Shaping an antibody to an RNA-binding S4 domain

Our target is an RNA-binding S4 domain-containing protein from Hyphomicrobiales, and the sequence may cover just one domain of it.

Target sequence: MAAARPEEASPDRARLDVWLWRARVVKTRALAARLAESGHVRVNGRRTTAPGRGVRTGDVLTIALESTVRVLRVADLGARRGPPSEARGLFVELGAAAPLN

The site spans several strands and loops. On one side stand H40, R42 and R47. Next comes a stretch from T62 to V71, largely nonpolar but with E66 and S67 in its turn, and then the end of the chain, G95 to N101.

Our binder is an antibody Fv, with its heavy and light chains each numbered sequentially.

Starting design: VH: QVQLVQSGAEVKKPGESLKISCKGSGYSSTSKYVGWVRQKPGKGLEWVGIIDTDESKTRYSPSFQGLVTFSADKSSSTAYLQWSSLQASDTAIYYCARLIDSFPSSGMGVWGQGTTVTVSS VL: QSVLTQPPSASGTPGQRVTISCSGGSSNIGILGVNWYQQLPATAPKLLIYNDDERPSGVSDRFSGSKSGTSASLAISGLQSVDEADYFCAAFDVSLNAYLFGGGTKLTVL

The predicted pose of the binder on its target:
């Protein structure tokens, strides 16, 4: 195996798609990968299409969705997709655009 | 090829109502959003708001909330901007634009030619 | 006063590279895409750049965009007299729940 890229294998990083799934931004790993690939996720203001992009505690994610925009600061990388109460601990919501009326 | 054609210039007096139109033609795009932009004489661009032309849901700039109303007629591919009571300060060119993407935070890709509205005694 | 700040004017001579700056904040340019619009005299605006650095079909590769932190830049290489226009940056702002335009930059080709 090629060694995982440093950002992906480091204990201080998680893959973007895995983190989105752990944080319950999406329901499944497949949806997390598609969201990350969509070009509608930014890490610290920079757009990415890489599901394996490394994210760290403190990173600010912008997630543009069809009904809203969510801005989350990564508070914890997590180790698994746990219950909703555990998922809420993985981020601080910095802001969200109100949906259209 | 998507095009947006706006209704013709309007000369109005303060207190009158007005409804202007923005008709889309050509092959459909993926974006259902139409944005509205005001430009006062000699001034820059001001975002008025957007409408989801499928669901008729809207977002108004805080500066325009309660001052204008958006609507859309999906069967005719036409979006509308209207005032119930015009003021002299409404004198401007009004542009419609179709957003470049299916997300309401997206930029404005295809623009209409503008409708000039003049409000004076 | 505009939340997105642009110089009111810029100038260059044919063939030069010119840049136009746009300064924003952490609730707009810092977390969301920057768009650029060109407005030729007496015409509707036209989208030049979206998502910081992407060009719509039909826009010359002489136009390029970039972003660093809360600031963005539009660059025009090989400047031509037809580039004389107003240029506006724009971005959505999550705090204001509104799409913002910069105040505009009038580009003069000398």
């Amino acid at each position: 195996m090629a060694a995982a890229r440093p950002e992906e294998a480091s204990p201080d990083r998680a893959r973007l798609d895995v983190w989105l799934w752990r944080a319950r931004v999406v329901k499944t790993r497949a949806l997390a990968a598609r969201l990350a690939e969509s070009g509608h996720v930014r890490v610290n203001g920079r757009r990415t299409t890489a599901p394996g992009r490394g994210v760290r505690t403190g990173d600010v994610l912008t997630i543009a969705l069809e009904s809203t925009v969510r801005v989350l600061r990564v508070a914890d990388l997590g180790a698994r997709r746990g219950p909703p109460s555990e998922a809420r601990g993985l981020f601080v919501e910095l802001g969200a655009a109100a949906p259209l009326n | 090829q998507v095009q947006l054609v706006q209704s013709g210039a309007e000369v109005k007096k303060p207190g009158e109502s007005l409804k202007i139109s923005c008709k889309g033609s050509g092959y459909s795009s993926t974006s259902k959003y139409v944005g509205w932009v005001r430009q006062k004489p000699g001034k820059g661009l001001e975002w008025v708001g957007i409408i989801d032309t499928d669901e008729s849901k809207t977002r108004y700039s805080p500066s325009f909330q309660g001052l204008v109303t958006f609507s859309a007629d999906k069967s005719s591919s036409t979006a509308y901007l209207q005032w119930s009571s015009l003021q002299a300060s409404d004198t401007a060119i009004y542009y419609c634009a179709r957003l470049i993407d299916s997300f309401p935070s997206s930029g404005m890709g295809v623009w209409g030619q503008g409708t000039t509205v003049t409000v004076s005694s | 006063q505009s939340v997105l700040t642009q110089p009111p004017s810029a100038s260059g001579t044919p063939g030069q590279r010119v840049t136009i700056s746009c300064s924003g904040g952490s609730s707009n340019i810092g977390i969301l895409g920057v768009n650029w619009y060109q407005q030729l005299p007496a015409t509707a605006p036209k989208l030049l750049i979206y998502n910081d650095d992407e060009r719509p079909s039909g826009v010359s590769d002489r136009f390029s965009g970039s972003k660093s932190g809360t600031s963005a830049s539009l660059a025009i290489s090989g400047l031509q007299s037809v580039d004389e226009a107003d240029y506006f940056c724009a971005a959505f702002d999550v705090s204001l729940n509104a799409y913002l335009f910069g105040g505009g930059t009038k580009l003069t080709v000398l």

Every structure and every change in binding here is a computed prediction, not a measurement. We compare each variant with the parent sequence, meaning the best design so far. Binder residues carry the label heavy or light, and unlabelled residues belong to the target.

Variant 1. Light I31->L + light L32->Q scores below the parent sequence. In CDR-L1, light I31 rests on V71 and hydrogen-bonds to T62 through its backbone, and leucine keeps only the V71 contact. Light L32 lies against T62 and V69, which glutamine merely grazes. A polar amide is probably a poor cover for this patch, though the lost bond may matter too. The starting design stays the parent.

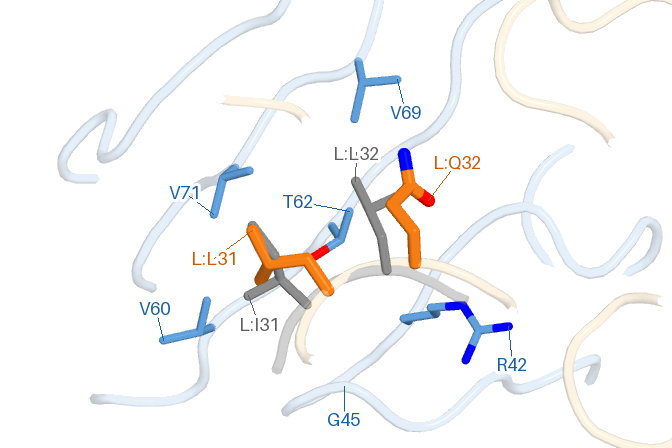
Light I31->L + light L32->Q by target R42, T62, V69 and V71, with old side chains gray, new ones orange and target residues blue. In every panel, a dashed line is a polar contact in that particular model; some don't hold up in repeat predictions, and the text doesn't count them.

Variant 2. For heavy R59->Y + light D52->E, the predicted effect is negative. Heavy R59, in CDR-H2, bonds to the backbone of A98 and leans on L100. Tyrosine lies on A98 and P99 without that bond, and heavy Y33, I50 and K57 all lose L100. Since the light-chain glutamate preserves the salt bridge to R42, the disturbed grip on the target's tail is the likelier cause.

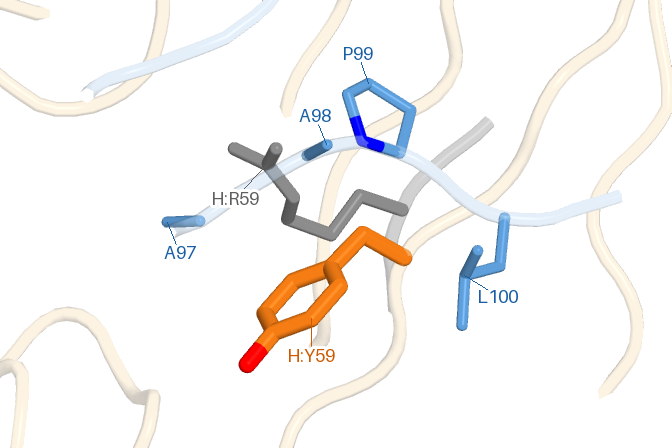
Heavy R59->Y with target A97, A98, P99 and L100.

Variant 3. Heavy D101->R + heavy P104->E is predicted to be very damaging. Both sit in CDR-H3. The arginine reaches the backbone of S38, whereas the aspartate only brushed H40. But proline's packing against E66 and L100 gives way to a glutamate that hardly touches anything, and heavy F103 loses L65. An acid may be unwelcome so near E66 and the nonpolar tail, although we cannot separate the two mutations.

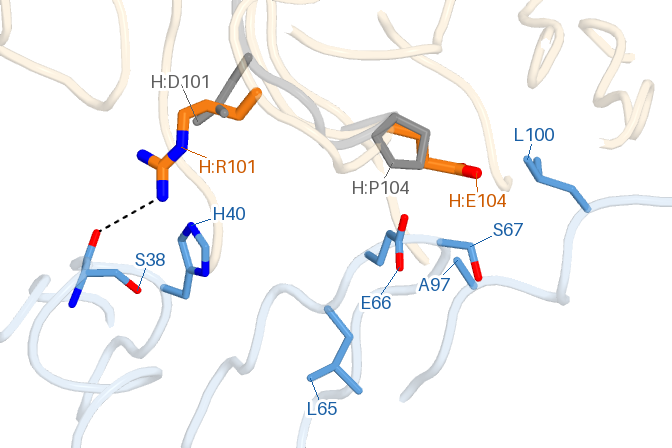
Heavy D101->R + heavy P104->E amid target S38, H40, E66 and L100.

Variant 4. Heavy Y33->M + heavy T58->S is predicted to be harmless, with no clear gain. Methionine in CDR-H1 gives up the tyrosine's bond to the E66 backbone and most of its contact with L100. New bonds from heavy S102 and R59 to the E66–S67 turn may compensate. Serine keeps threonine's link to N101, as we might expect of a bond between backbones. The parent is unchanged.

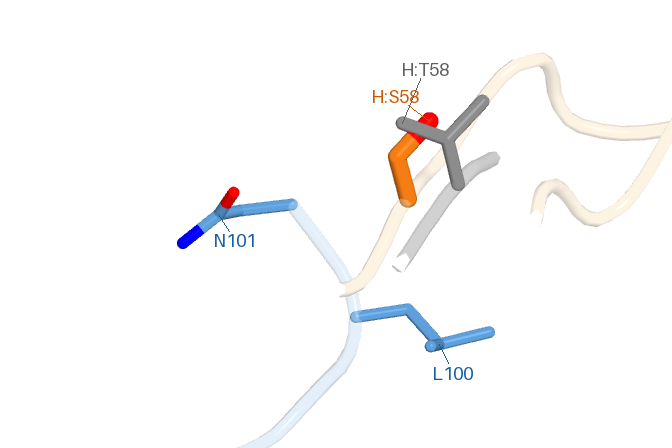
Heavy T58->S beside target L100 and N101.

Variant 5. Light L32->W + light N51->D ranks far worse. Tryptophan keeps leucine's contacts with T62 and V69 and adds A64, yet heavy F103 comes away from L65 and E66, so the big ring may crowd CDR-H3. In CDR-L2, aspartate looks like a natural partner for R42 and R47. However, it forms no salt bridge and loses most of asparagine's contact with R47.

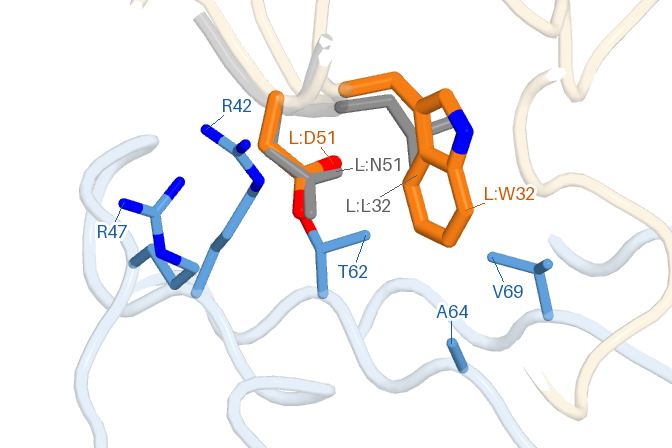
Light L32->W + light N51->D with target R42, R47, T62, A64 and V69.

Variant 6. Light I31->M + light V94->T is predicted to be harmful. Methionine retains both the T62 bond and the V71 contact. That points toward CDR-L3, where light V94 sits against V69 and V71 and threonine only skims them. Trading a methyl for a hydroxyl plausibly suits these two valines poorly. Light D53 gains a salt bridge to R47, as in variants 1 and 3, again without rescuing the design.

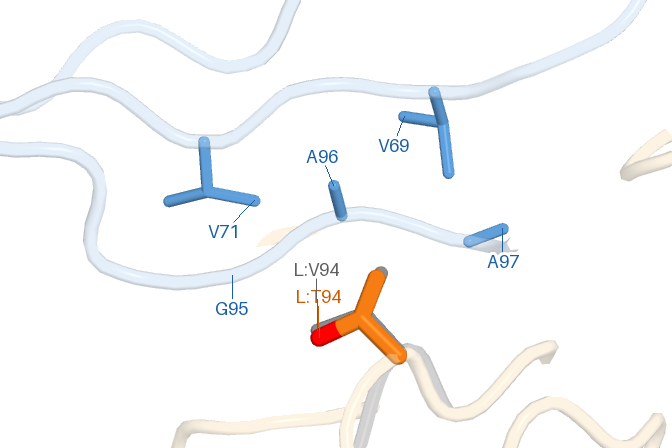
Light V94->T near target V69, V71, G95, A96 and A97.

Variant 7. Heavy P104->F + light L32->M scores above the parent sequence. Where proline touched E66 and L100, phenylalanine spreads across S67, T68, V69 and A97. Methionine keeps V69 but releases T62. The broad ring seems to fill the space between the turn and the tail, which fits the poor showing of glutamate here, though methionine may contribute. We carry both mutations forward.

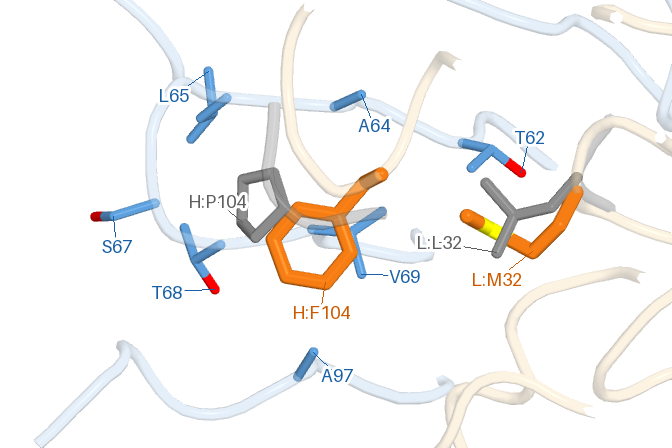
Heavy P104->F + light L32->M with target T62, S67, T68, V69 and A97, the old binder overlaid on the new pose.

Variant 8. With heavy S28->T + heavy F103->Y, the predicted effect is positive. Heavy position 28 makes no lasting contact with either side chain. Heavy F103 has no stable hold in the current parent, whereas tyrosine settles against H40, A64, L65 and E66, and heavy F104 gains L100. A ring with a polar tip may suit this partly polar surface, although no bond from the hydroxyl appears. This becomes the parent sequence.

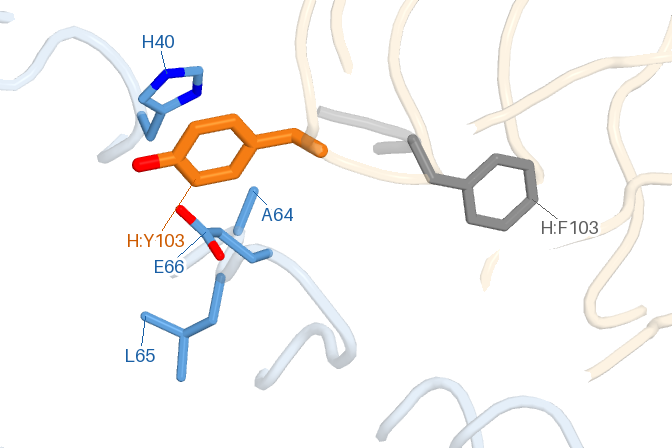
Heavy F103->Y with target H40, A64, L65 and E66.

Variant 9. Heavy Y33->V + light N97->R scores far below its parent. Valine loses the tyrosine's hold on E66 and L100. In CDR-L3, asparagine was resting on A97, while arginine just grazes A98. Heavy F104 also loses L100 and a backbone bond to E66. Since methionine was tolerated at heavy position 33 in variant 4, either valine is too short or arginine fits badly beside the tail's alanines, or both.

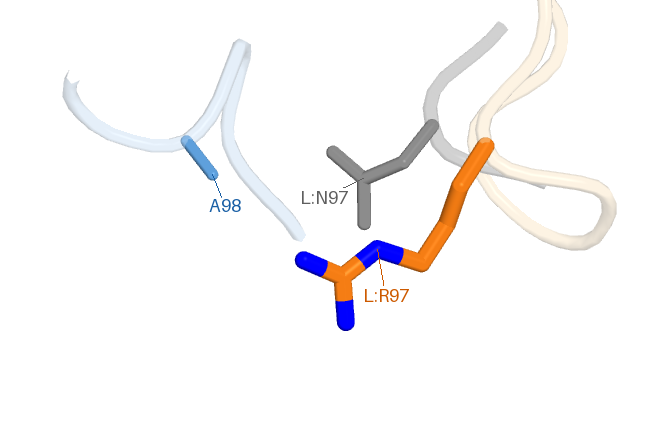
Light N97->R by target A98, the old binder overlaid on the new pose.

Variant 10. Heavy R59->K + light G30->R is predicted to be tolerated and ranks level with the parent, which we keep. Lysine loses arginine's bond to the P99 backbone but preserves the A98 bond and the L100 contact that tyrosine gave up. A long, flexible hydrogen-bond donor seems sufficient. Light position 30 stays at the fringe, near G45, with either residue.

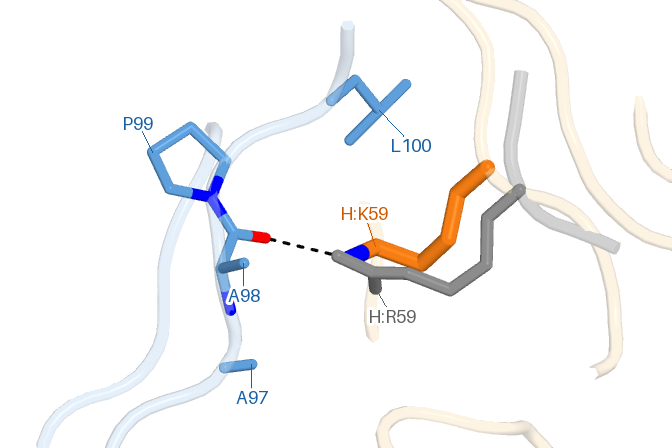
Heavy R59->K alongside target A97, A98, P99 and L100.

Variant 11. Heavy Y103->E + light N97->A makes no clear predicted difference. Glutamate abandons the tyrosine's packing from H40 to E66, and alanine only brushes A97. Meanwhile heavy K32 forms a salt bridge with E66, and heavy D101 and S105 bond to H40. Those neighbours may make up for the ring. We keep neither mutation.

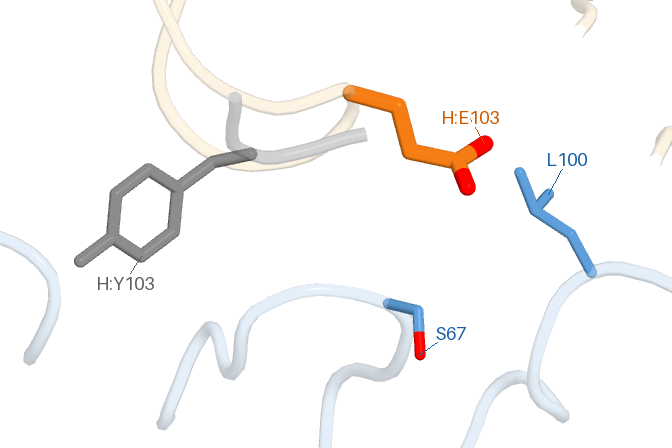
Heavy Y103->E with target S67 and L100, the old binder overlaid on the new pose.

Variant 12. Heavy K57->T + heavy Y103->L ranks about the same as the parent, which stays. Threonine touches L100 and N101 just as lysine does, so the charge looks dispensable. Leucine leaves the tyrosine's surface for S67 and L100, while heavy S105 bonds to H40. CDR-H3 apparently has more than one workable arrangement.

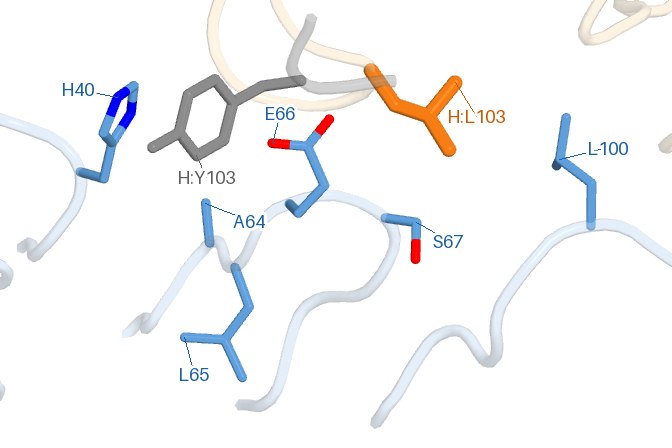
Heavy Y103->L among target H40, A64, L65, E66, S67 and L100.

Variant 13. Heavy Y103->F + light M32->L, a return to two starting residues, is predicted to be harmful. Phenylalanine touches the same target residues as tyrosine, so its contacts explain little. Leucine sits on T62 instead of methionine's V69, and light V94 shifts from G95 and A96 to V69. The result suggests that heavy F104 benefits from at least one of the two residues just removed.

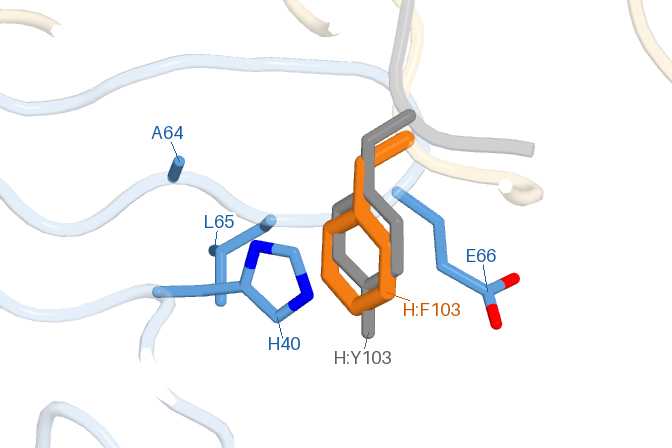
Heavy Y103->F with target H40, A64, L65 and E66.

Variant 14. Heavy Y103->H + heavy S105->T is predicted to be advantageous. Histidine keeps only A64 from the tyrosine's packing, but it hydrogen-bonds to the backbone of L65 and T68. Threonine, like serine, barely reaches the target. Although heavy Y33 and F104 lose their bonds to E66, a compact polar ring anchored to the turn plausibly outweighs this. Threonine could also help indirectly. Both mutations enter the parent sequence.

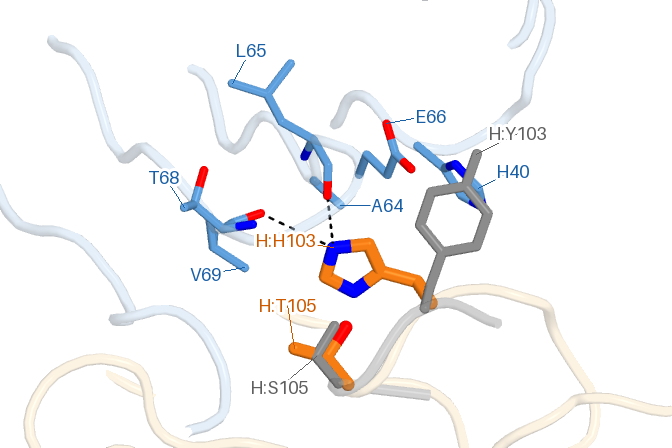
Heavy Y103->H + heavy S105->T with target H40, A64, L65, E66, T68 and V69.

Variant 15. Light N51->R + light N97->I ranks worse. Arginine still lies against R47, but it brings positive charge to an already basic patch. In this parent, light N97 touches A97 and bonds to the A98 backbone. Isoleucine does neither, and heavy R59 loses its bonds to A98 and P99 as well. Either change could be responsible.

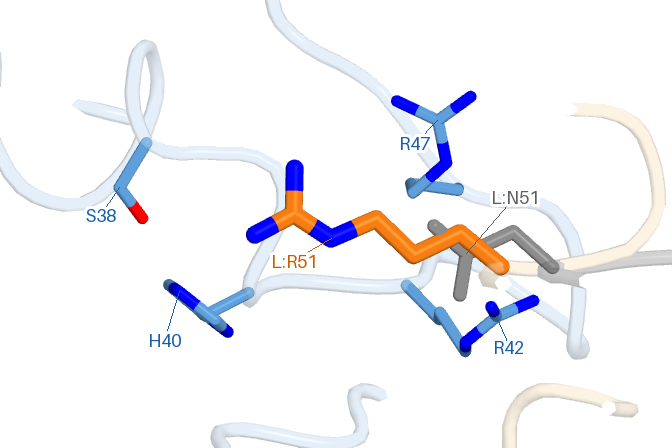
Light N51->R near target S38, H40, R42 and R47.

Variant 16. For heavy K57->Q + light N97->L, the predicted effect is negative. Glutamine preserves lysine's contacts with L100 and N101. Leucine keeps A97 but cannot supply asparagine's side-chain bond to A98, which makes it the likelier culprit. Alanine was tolerated here in variant 11, but that parent lacked the bond to begin with.

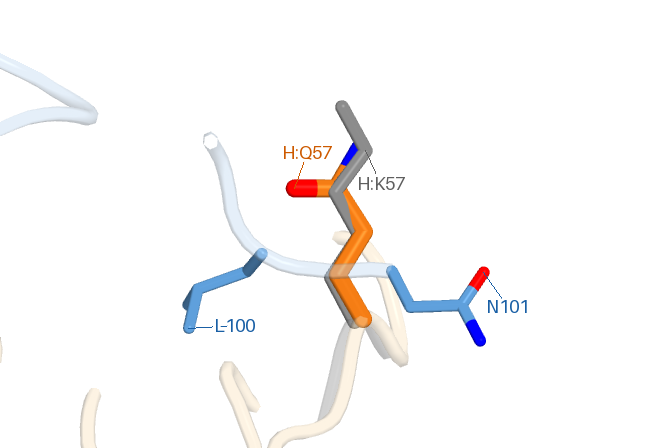
Heavy K57->Q beside target L100 and N101.

The best design is therefore variant 14, which ranks far better than the start and has a confidently predicted interface. Its net changes are heavy S28->T + heavy F103->H + heavy P104->F + heavy S105->T + light L32->M.

Final design: VH: QVQLVQSGAEVKKPGESLKISCKGSGYTSTSKYVGWVRQKPGKGLEWVGIIDTDESKTRYSPSFQGLVTFSADKSSSTAYLQWSSLQASDTAIYYCARLIDSHFTSGMGVWGQGTTVTVSS VL: QSVLTQPPSASGTPGQRVTISCSGGSSNIGIMGVNWYQQLPATAPKLLIYNDDERPSGVSDRFSGSKSGTSASLAISGLQSVDEADYFCAAFDVSLNAYLFGGGTKLTVL

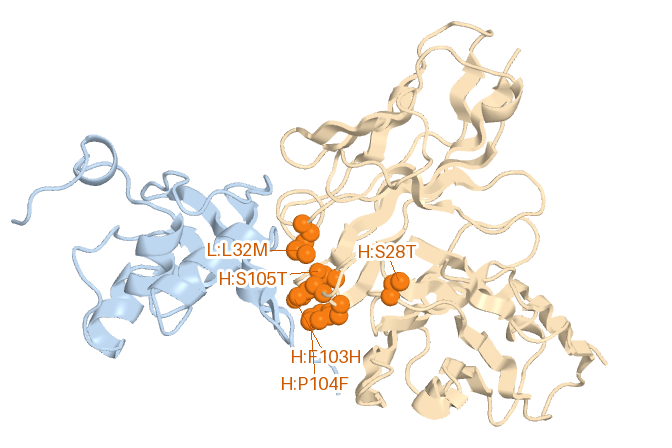
The whole final complex, with the target pale blue, the binder pale orange and side chains that differ from the start as orange spheres.

So what does this target want? Because the mutations come in pairs, our answers are inferences. At the centre, the predictions favor an aromatic ring at heavy position 104, between the turn and the tail. Heavy position 103 accepts varied residues, but does best in a design where histidine bonds to the turn's backbone.

Along the tail, they favor heavy Y33, I50 and K57 around L100, with the backbone of heavy T58 holding N101. Arginine or lysine at heavy position 59 and asparagine at light position 97 bond to the A98 backbone. Nonpolar light I31 and V94 cover V71, light F92 meets A97, and methionine is the favored choice at light position 32. Acidic light D52 and E54 pair with R42 and R47, with neutral light N51 alongside.

The predictions argue against an acid at heavy position 104, polar replacements facing V69 and V71, tryptophan at light position 32, either charge at light position 51, and bulky residues at light position 97. They also suggest that an extra salt bridge at the edge is poor compensation for a looser fit on the turn and tail.